# Changing a minibinder against phosphinothricin acetyltransferase

The target is bacterial phosphinothricin acetyltransferase.

Target sequence: MIRPAEPADLAAVAAIYAHYVTETVITFEETPPSVADWQSKELPVFLVAEIDGEIAGYAYVSQYRPKPAYRFTGENSIYLAPGRTGQGLGSALLDALLTECRKTELRQLVAVIADSGNDASVTLHRRFGFEQVGRLRNVGFKHGRWIDTTLMQLPL

Starting binder sequence: SAFEDLLEVLEKFSSEDLETIIDLLEEVLEEGEPTVKAYKFEETGSAAYMAYDPERDLLYMAVRYEDIYKPAKLDREEIKEVAEFAKEVVESR

Backbone model:
Amino acid sequence: MIRPAEPADLAAVAAIYAHYVTETVITFEETPPSVADWQSKELPVFLVAEIDGEIAGYAYVSQYRPKPAYRFTGENSIYLAPGRTGQGLGSALLDALLTECRKTELRQLVAVIADSGNDASVTLHRRFGFEQVGRLRNVGFKHGRWIDTTLMQLPL
Amino acid sequence: SAFEDLLEVLEKFSSEDLETIIDLLEEVLEEGEPTVKAYKFEETGSAAYMAYDPERDLLYMAVRYEDIYKPAKLDREEIKEVAEFAKEVVESR
């Protein structure tokens, strides 16, 4: 079941994100945000996937960059609980996210995808109509290596 | 249950890793602050992730052993029970 995130979900969201912060390069965050940090976010769209009472993943959109002229451009993010990948959940979350984003005043979405050696996120976004608009080389440094980002964009 | 599945995975952790997890759980009980604790044990590769929601007095805890990842939501009593279980496992070895 995909639904809007509620305050009670944020501990699960924080713990899922902490896994990716600690064990992967797919986020450039290095210190896991707290539950309070998640509570303080103002996200136009924030969805969770719940399976059998457990949070299996989440997706949200934030402002792409802080300068006010960007206020109609969102950056979308999708994270699955470890062990829930490869089951169509990412497609379900992205589909629901786009449906909700089209109800907002956002005009553009940008996905910023770290090169983890796995192209599943790029493939997923392309399937939903995102187009690659650039690649930034060696813009991140994490776990002892330089990481590229792929920029993908979808008009709403 | 999610609680029983979490304990089953914890039982597989090394004594050293369990001792660290016990300390982390006791810190949650003492401090009560909205913190995230994330620990990947470099020698064994096991991991634990904890996010505490003080407003709801609820800990979301996930443990990973090899490719097995098990999360559970724990109230204050259950946090104590997990810590006691981990202590008993260490003491039995």
């Amino acid at each position: 079941m995909i639904r809007p995130a509620e305050p009670a979900d944020l501990a699960a969201v924080a713990a899922i994100y902490a896994h990716y912060v600690t064990e992967t390069v797919i986020t450039f965050e290095e210190t896991p945000p707290s539950v309070a940090d998640w509570q303080s976010k103002e996200l136009p769209v924030f969805l969770v996937a719940e399976i059998d009472g457990e949070i299996a993943g989440y997706a949200y959109v934030s402002q792409y960059r802080p300068k006010p002229a960007y206020r109609f451009t969102g950056e979308n993010s999708i994270y699955l609980a470890p062990g829930r990948t490869g089951q169509g959940l990412g497609s379900a979350l992205l589909d629901a996210l786009l449906t909700e984003c089209r109800k907002t005043e956002l005009r553009q979405l940008v996905a910023v995808i770290a090169d983890s050696g796995n192209d599943a996120s790029v493939t997923l976004h392309r399937r939903f109509g995102f187009e690659q608009v650039g690649r930034l080389r060696n813009v991140g440094f994490k776990h002892g290596r330089w990481i590229d980002t792929t920029l993908m964009q979808l008009p709403l | 249950s999610a609680f029983e599945d979490l304990l089953e995975v914890l039982e597989k952790f090394s004594s050293e890793d369990l001792e660290t997890i016990i300390d982390l759980l006791e810190e949650v009980l003492e401090e009560g602050e909205p913190t995230v604790k994330a620990y990947k044990f470099e020698e064994t590769g096991s991991a634990a992730y904890m996010a505490y929601d003080p407003e709801r007095d609820l800990l979301y805890m996930a443990v990973r052993y090899e490719d097995i990842y098990k999360p559970a939501k724990l109230d204050r009593e259950e946090i104590k029970e997990v810590a006691e279980f981990a202590k008993e496992v260490v003491e039995s070895r």

Every structure and binding effect described here is inferred by computation, and none has been measured.

## Design 1: Tyr49 to Leu, Tyr60 to Asn

Problem. Do these binder changes tend to improve or spoil binding relative to the parent sequence, meaning the best design so far?

Solution. They are predicted to spoil it badly. In the parent, the binder's strand residue Tyr49 lies against target Ala18, His19, Thr22 and Glu23, hydrogen-bonding to the last. Tyr60, on the next strand, covers target Ala11, Ala12 and Ala15. Leucine cannot make that hydrogen bond, and asparagine offers little nonpolar surface. No reliable complex emerges, so either change could be responsible.

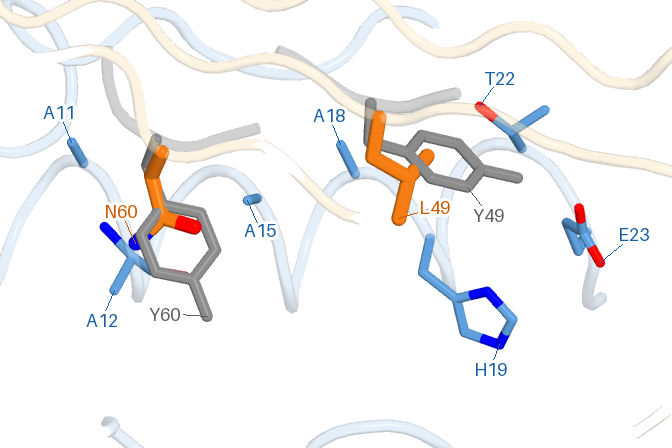
Tyr49 to Leu and Tyr60 to Asn beside target Ala11, Ala12, Ala15, Ala18, His19, Thr22 and Glu23, with old side chains gray, new ones orange and the target blue. Each close-up shows one of several predicted models, with close polar atoms joined by dashes; some don't hold up in repeat predictions, and the text doesn't count them.

## Design 2: Ala38 to Ile, Asp53 to Asn, Glu55 to Asn, Pro71 to Asn

Problem. Does this set favor binding or disfavor it?

Solution. It strongly disfavors predicted binding, leaving the binder's placement uncertain. All four original residues only graze the target. Binder Ala38 sits on a strand near target Ala18, Thr22 and Pro32, where a branched isoleucine might crowd the interface, but such light contacts do not settle the cause.

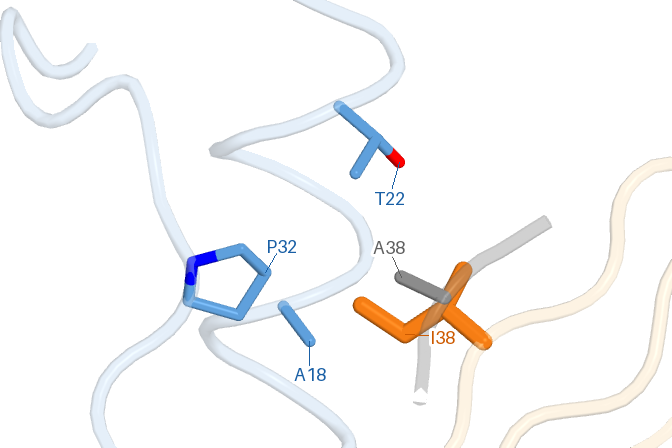
Ala38 to Ile beside target Ala18, Thr22 and Pro32.

## Design 3: Ala38 to Gly, Glu55 to Lys

Problem. How does this variant bind compared with the parent sequence?

Solution. It is predicted to bind more tightly and becomes the parent. Binder Gly38 still brushes target Thr22 and Pro32, while loop residue Lys55 makes no lasting contact. The gains lie elsewhere: binder Lys37 meets target Pro32 and Ser34, and Tyr49 hydrogen-bonds to target His19, although binder Val36 leaves Ser34. Removing a methyl group may let the strand settle differently, but the charge reversal could also contribute.

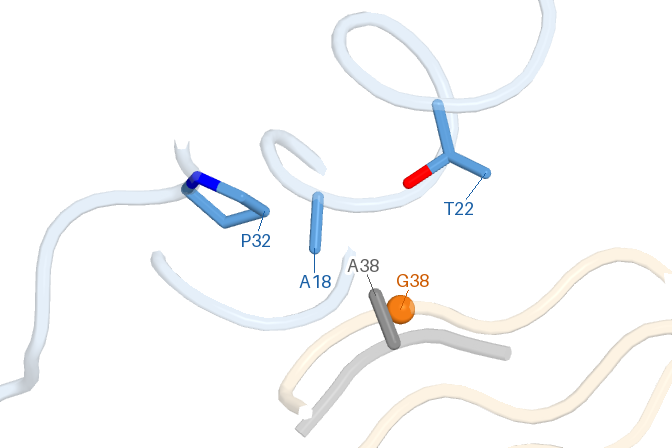
Ala38 to Gly beside target Ala18, Thr22 and Pro32.

## Design 4: Leu24 to Ala, Gly38 to Ala, Tyr39 to Phe, Arg56 to Asn

Problem. Would you expect these changes to improve binding or spoil it?

Solution. The prediction is that they spoil it severely. The binder's loop residue Arg56 rests against target Pro7 and Ala8, which the shorter asparagine apparently cannot reach. The recent gains at Lys37 and Tyr49 disappear, as does binder Tyr39's faint touch on target Thr22. Shrinking Leu24, in a helix away from the interface, might also loosen the binder's fold.

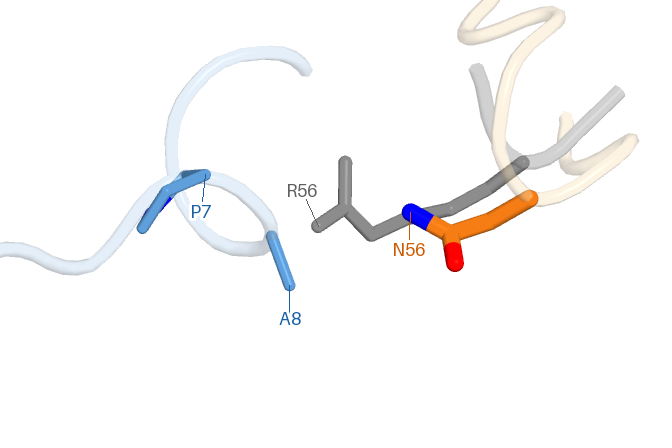
Arg56 to Asn beside target Pro7 and Ala8.

## Design 5: Ala51 to Gly, Lys73 to Gln

Problem. Is binding favored or disfavored by this pair?

Solution. It is disfavored in the model. Binder Ala51, on a strand, sits against target Ala11, whereas glycine only skims Ala11, Ala14, Ala15 and Val35. Tyr49 also loses its hydrogen bond to target His19, and binder position 73 stays clear of the target. The missing methyl group may leave packing looser in this particular parent.

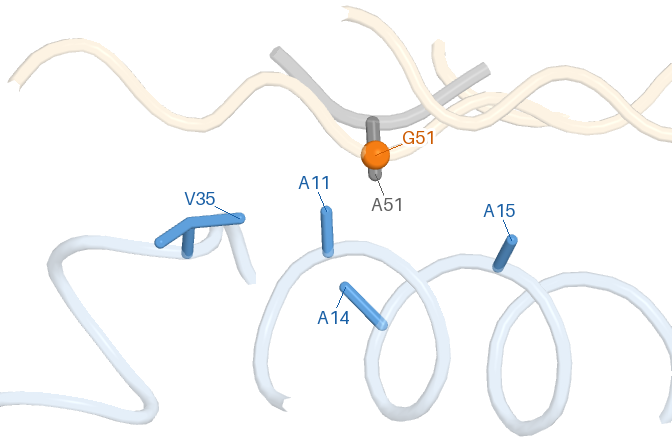
Ala51 to Gly beside target Ala11, Ala14, Ala15 and Val35.

## Design 6: Ala51 to Phe, Tyr52 to Val, Arg56 to Met, Tyr69 to Trp

Problem. How does binding compare with that of the parent sequence?

Solution. It is predicted to be far weaker, with no dependable binding geometry. Binder Ala51 already touches target Ala11, so a phenyl ring may not fit. The changes also disturb Arg56 at target Pro7 and Ala8, Tyr69 at target Pro82, and Tyr52 near target Val35, so crowding is only one possibility.

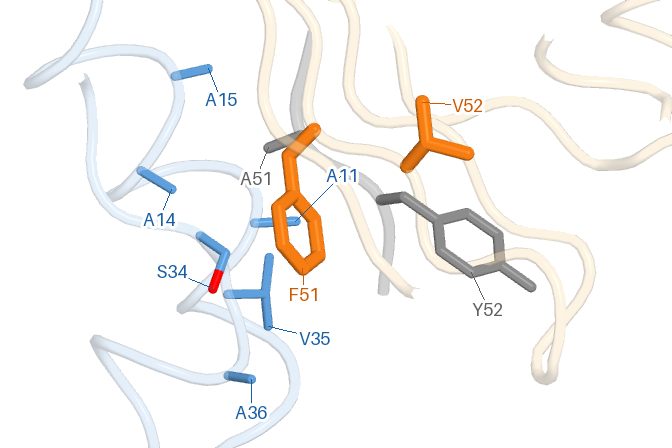
Ala51 to Phe and Tyr52 to Val, overlaid on the parent's pose, beside target Ala11, Ala14, Ala15, Ser34, Val35 and Ala36.

## Design 7: Ala47 to Thr, Tyr69 to Val

Problem. Do these two changes tend to help binding or harm it?

Solution. They are expected to harm it greatly, and the model finds no convincing complex. The binder's strand residue Tyr69 leans on Pro82 in a target loop. Aromatic rings pair well with proline, and valine lacks that flat face. Threonine also adds bulk where binder Ala47 grazes target Glu23.

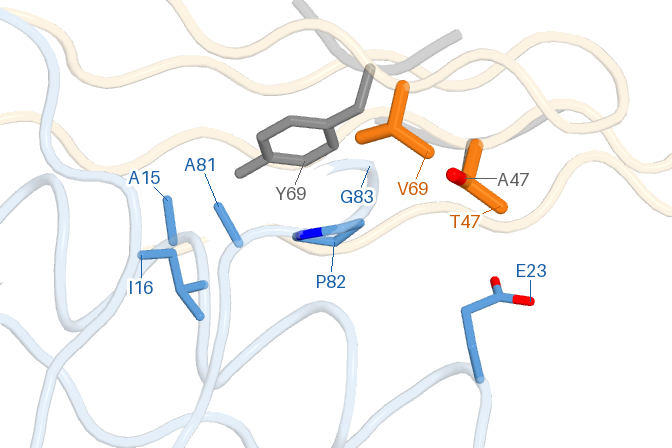
Tyr69 to Val and Ala47 to Thr beside target Ala15, Ile16, Glu23, Ala81, Pro82 and Gly83.

## Design 8: Ala62 to Ile, Ala83 to Leu

Problem. Does this pair favor binding or disfavor it?

Solution. It favors predicted binding, and both changes enter the parent sequence. Binder Ala62, on a strand, has no stable target contact, but isoleucine reaches target Ala15 and Ile16, plausibly filling a hydrophobic gap. Leu83, in a binder helix, stays off the interface, though it may help indirectly. Binder Val36 replaces Lys37 against target Pro32 and Ser34, Asp53 meets target Val35, and Tyr49's hydrogen bond to target His19 is lost.

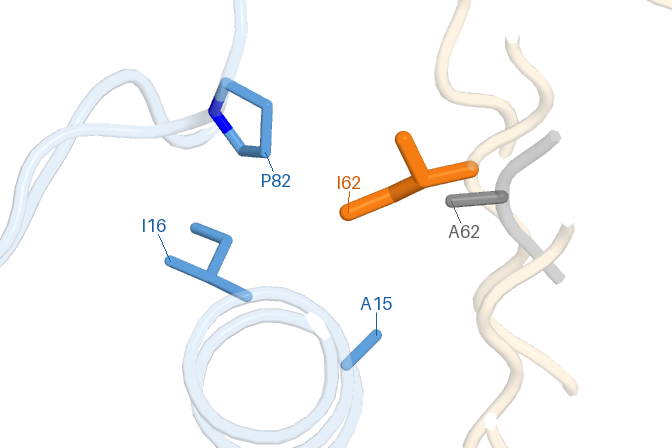
Ala62 to Ile beside target Ala15, Ile16 and Pro82.

## Design 9: Thr35 to Val, Ala47 to Leu, Tyr52 to Ser, Leu58 to Thr

Problem. How does this variant bind relative to the parent sequence?

Solution. It is modelled as binding much more weakly, with no trustworthy placement. These binder strand positions only brush target Ser34, Glu23, Val35 and Ala8, respectively, so their contacts explain little. Leucine may crowd Glu23, or losing Tyr52 and Leu58 may weaken the binder's sheet.

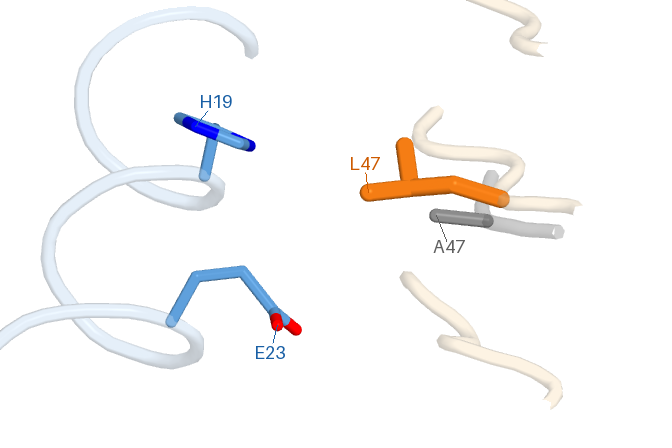
Ala47 to Leu beside target His19 and Glu23.

## Design 10: Tyr60 to Gln, Arg64 to Gln

Problem. Will two glutamines tend to improve binding or spoil it?

Solution. They are predicted to spoil it considerably. Binder Gln60 retains target Ala11 and Ala12 and adds Ala15. Further along the strand, neutral Gln64 cannot reproduce Arg64's salt bridge to target Glu23. Binder Lys40 forms one instead, evidently without making up the loss. Arg64 is the likelier source of the damage, though burying a polar glutamine against alanines may cost something too.

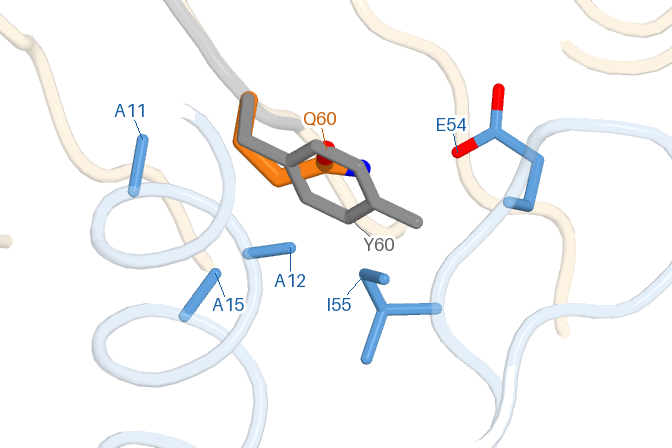
Tyr60 to Gln beside target Ala11, Ala12, Ala15, Glu54 and Ile55.

## Design 11: Tyr60 to Leu, Tyr69 to Phe

Problem. Do these changes favor or disfavor binding?

Solution. They heavily disfavor it in the prediction, and no credible complex forms. In this parent, binder Tyr69 touches target His19 as well as Pro82. Phenylalanine keeps the ring but drops the hydroxyl, while branched Leu60 presents a different shape to target Ala11 and Ala12. Either could matter, and the lost contacts cannot be assigned to one.

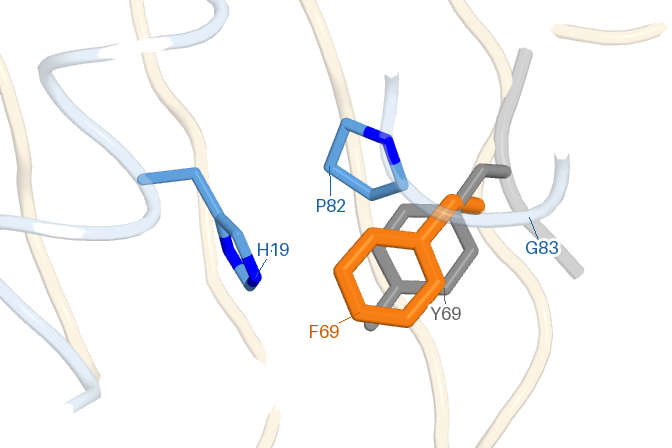
Tyr69 to Phe beside target His19, Pro82 and Gly83.

## Design 12: Pro34 to Asp, Met50 to Phe, Ala51 to Gly, Lys73 to Gln

Problem. How does this combination bind compared with the parent sequence?

Solution. It is predicted to bind more tightly, and all four changes carry forward. The binder's loop residue Pro34 has no persistent contact in the parent. Aspartate there nestles against target Ser34 and Val35 and hydrogen-bonds to the backbone of Val35 and Ala36. A carboxylate suits the exposed amide groups near the start of a helix.

Binder Phe50, like the methionine, only brushes target Ala15. Gly51 loosens its own contacts and Gln73 grazes target Ala8, while binder Val36 gains target Ala14 and Tyr60 regains Ala15. Since Gly51 and Gln73 fare worse together in Design 5, Asp34 is a plausible source of the gain, but Phe50 and the different parent prevent a firm assignment.

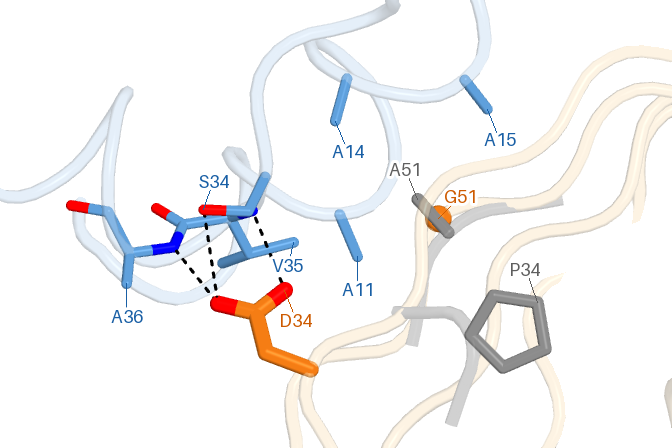
Ala51 to Gly and Pro34 to Asp beside target Ala11, Ala14, Ala15, Ser34, Val35 and Ala36.

## Design 13: Arg56 to Glu, Tyr69 to Ala

Problem. Does this pair tend to improve or spoil binding?

Solution. It is computed to spoil it. Binder Ala69 keeps target Pro82 but loses His19, and Glu56 keeps target Ala8 but loses Pro7. Binder Val36 leaves target Pro32, and Pro71 leaves target Glu54. New contacts, including a hydrogen bond from binder Tyr60 to the backbone of target Ile55, apparently do not compensate.

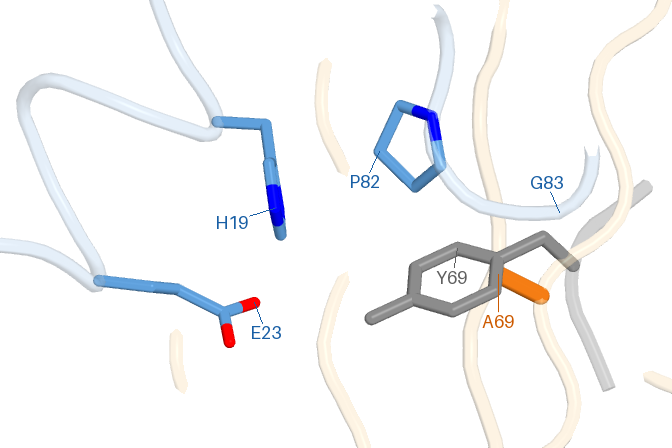
Tyr69 to Ala beside target His19, Glu23, Pro82 and Gly83.

## Design 14: Arg56 to Glu, Tyr60 to Ala

Problem. Is binding favored or disfavored here?

Solution. Neither, it seems: predicted binding is about the same, and the parent stays. Binder Glu56 touches both target Pro7 and Ala8, suggesting that reach matters more than charge. Ala60 retains target Ala11 and Ala12 while losing Ala15, and binder Asp53 gains a hydrogen bond to target Gln39. Tyr60's ring thus appears dispensable here, and the tolerance of Glu56 points toward Tyr69 as the costly loss in Design 13.

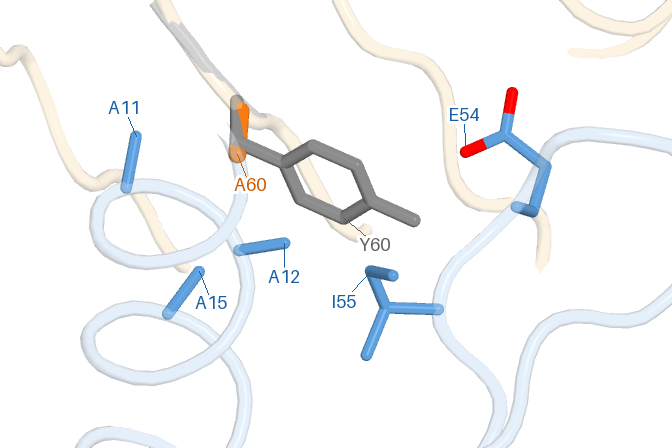
Tyr60 to Ala beside target Ala11, Ala12, Ala15, Glu54 and Ile55.

## Design 15: Tyr49 to Ile, Leu58 to Pro, Tyr60 to Trp, Arg64 to Tyr

Problem. How does this variant bind next to the parent sequence?

Solution. It is expected to bind far more weakly, with no reliable docking arrangement. The changes remove both binder Tyr49's hydrogen bond and Arg64's salt bridge to target Glu23. Proline may also disrupt the binder's strand, and tryptophan may crowd the target's alanines.

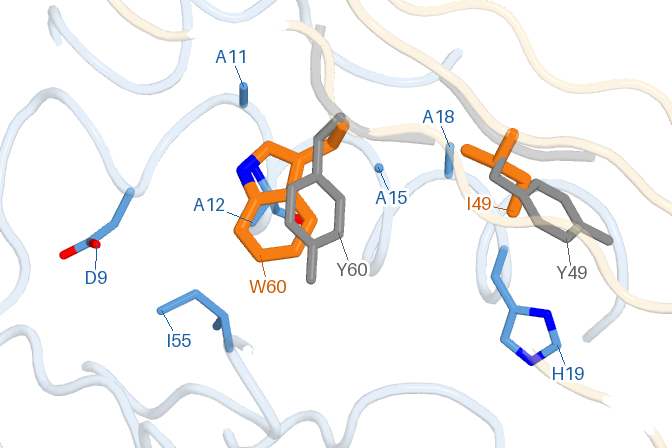
Tyr60 to Trp and Tyr49 to Ile, overlaid on the parent's pose, beside target Asp9, Ala11, Ala12, Ala15, Ala18, His19 and Ile55.

## What this target wants from a binder

Design 12 is the best overall, with a confidently modelled interface and far better predicted binding than the start. It carries the changes from Designs 3, 8 and 12.

Final binder sequence: SAFEDLLEVLEKFSSEDLETIIDLLEEVLEEGEDTVKGYKFEETGSAAYFGYDPKRDLLYMIVRYEDIYKPAQLDREEIKEVLEFAKEVVESR

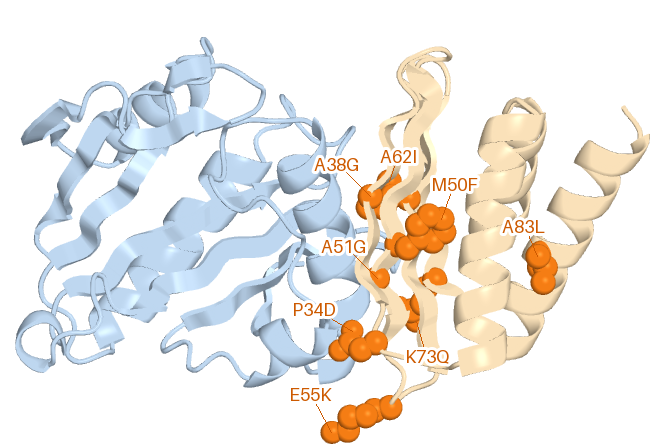
The final complex, with the target pale blue, the binder pale orange and side chains that differ from the start as orange spheres.

The predictions favor a binder sheet lying close against the target's alanine-rich helical surface. Binder Tyr49 supplies a ring and a hydrogen bond, and Arg64 a positive charge, both directed at target Glu23. Ile62 provides hydrophobic bulk at target Ala15 and Ile16, and Tyr69 spans target His19 and Pro82. At the edge, Asp34 accepts hydrogen bonds from the backbone of target Val35 and Ala36, while binder Val36 covers target Ala14 and the Pro32 to Ser34 loop.

Binder position 56 appears to need reach toward target Pro7 and Ala8, with either charge. Position 60 accepts tyrosine or alanine, although designs with other replacements fare poorly. The predictions favor keeping positions 38, 47 and 51 small, and avoiding replacement of Tyr49, Arg64 or Tyr69. Because every design combines changes, each of these preferences remains an inference.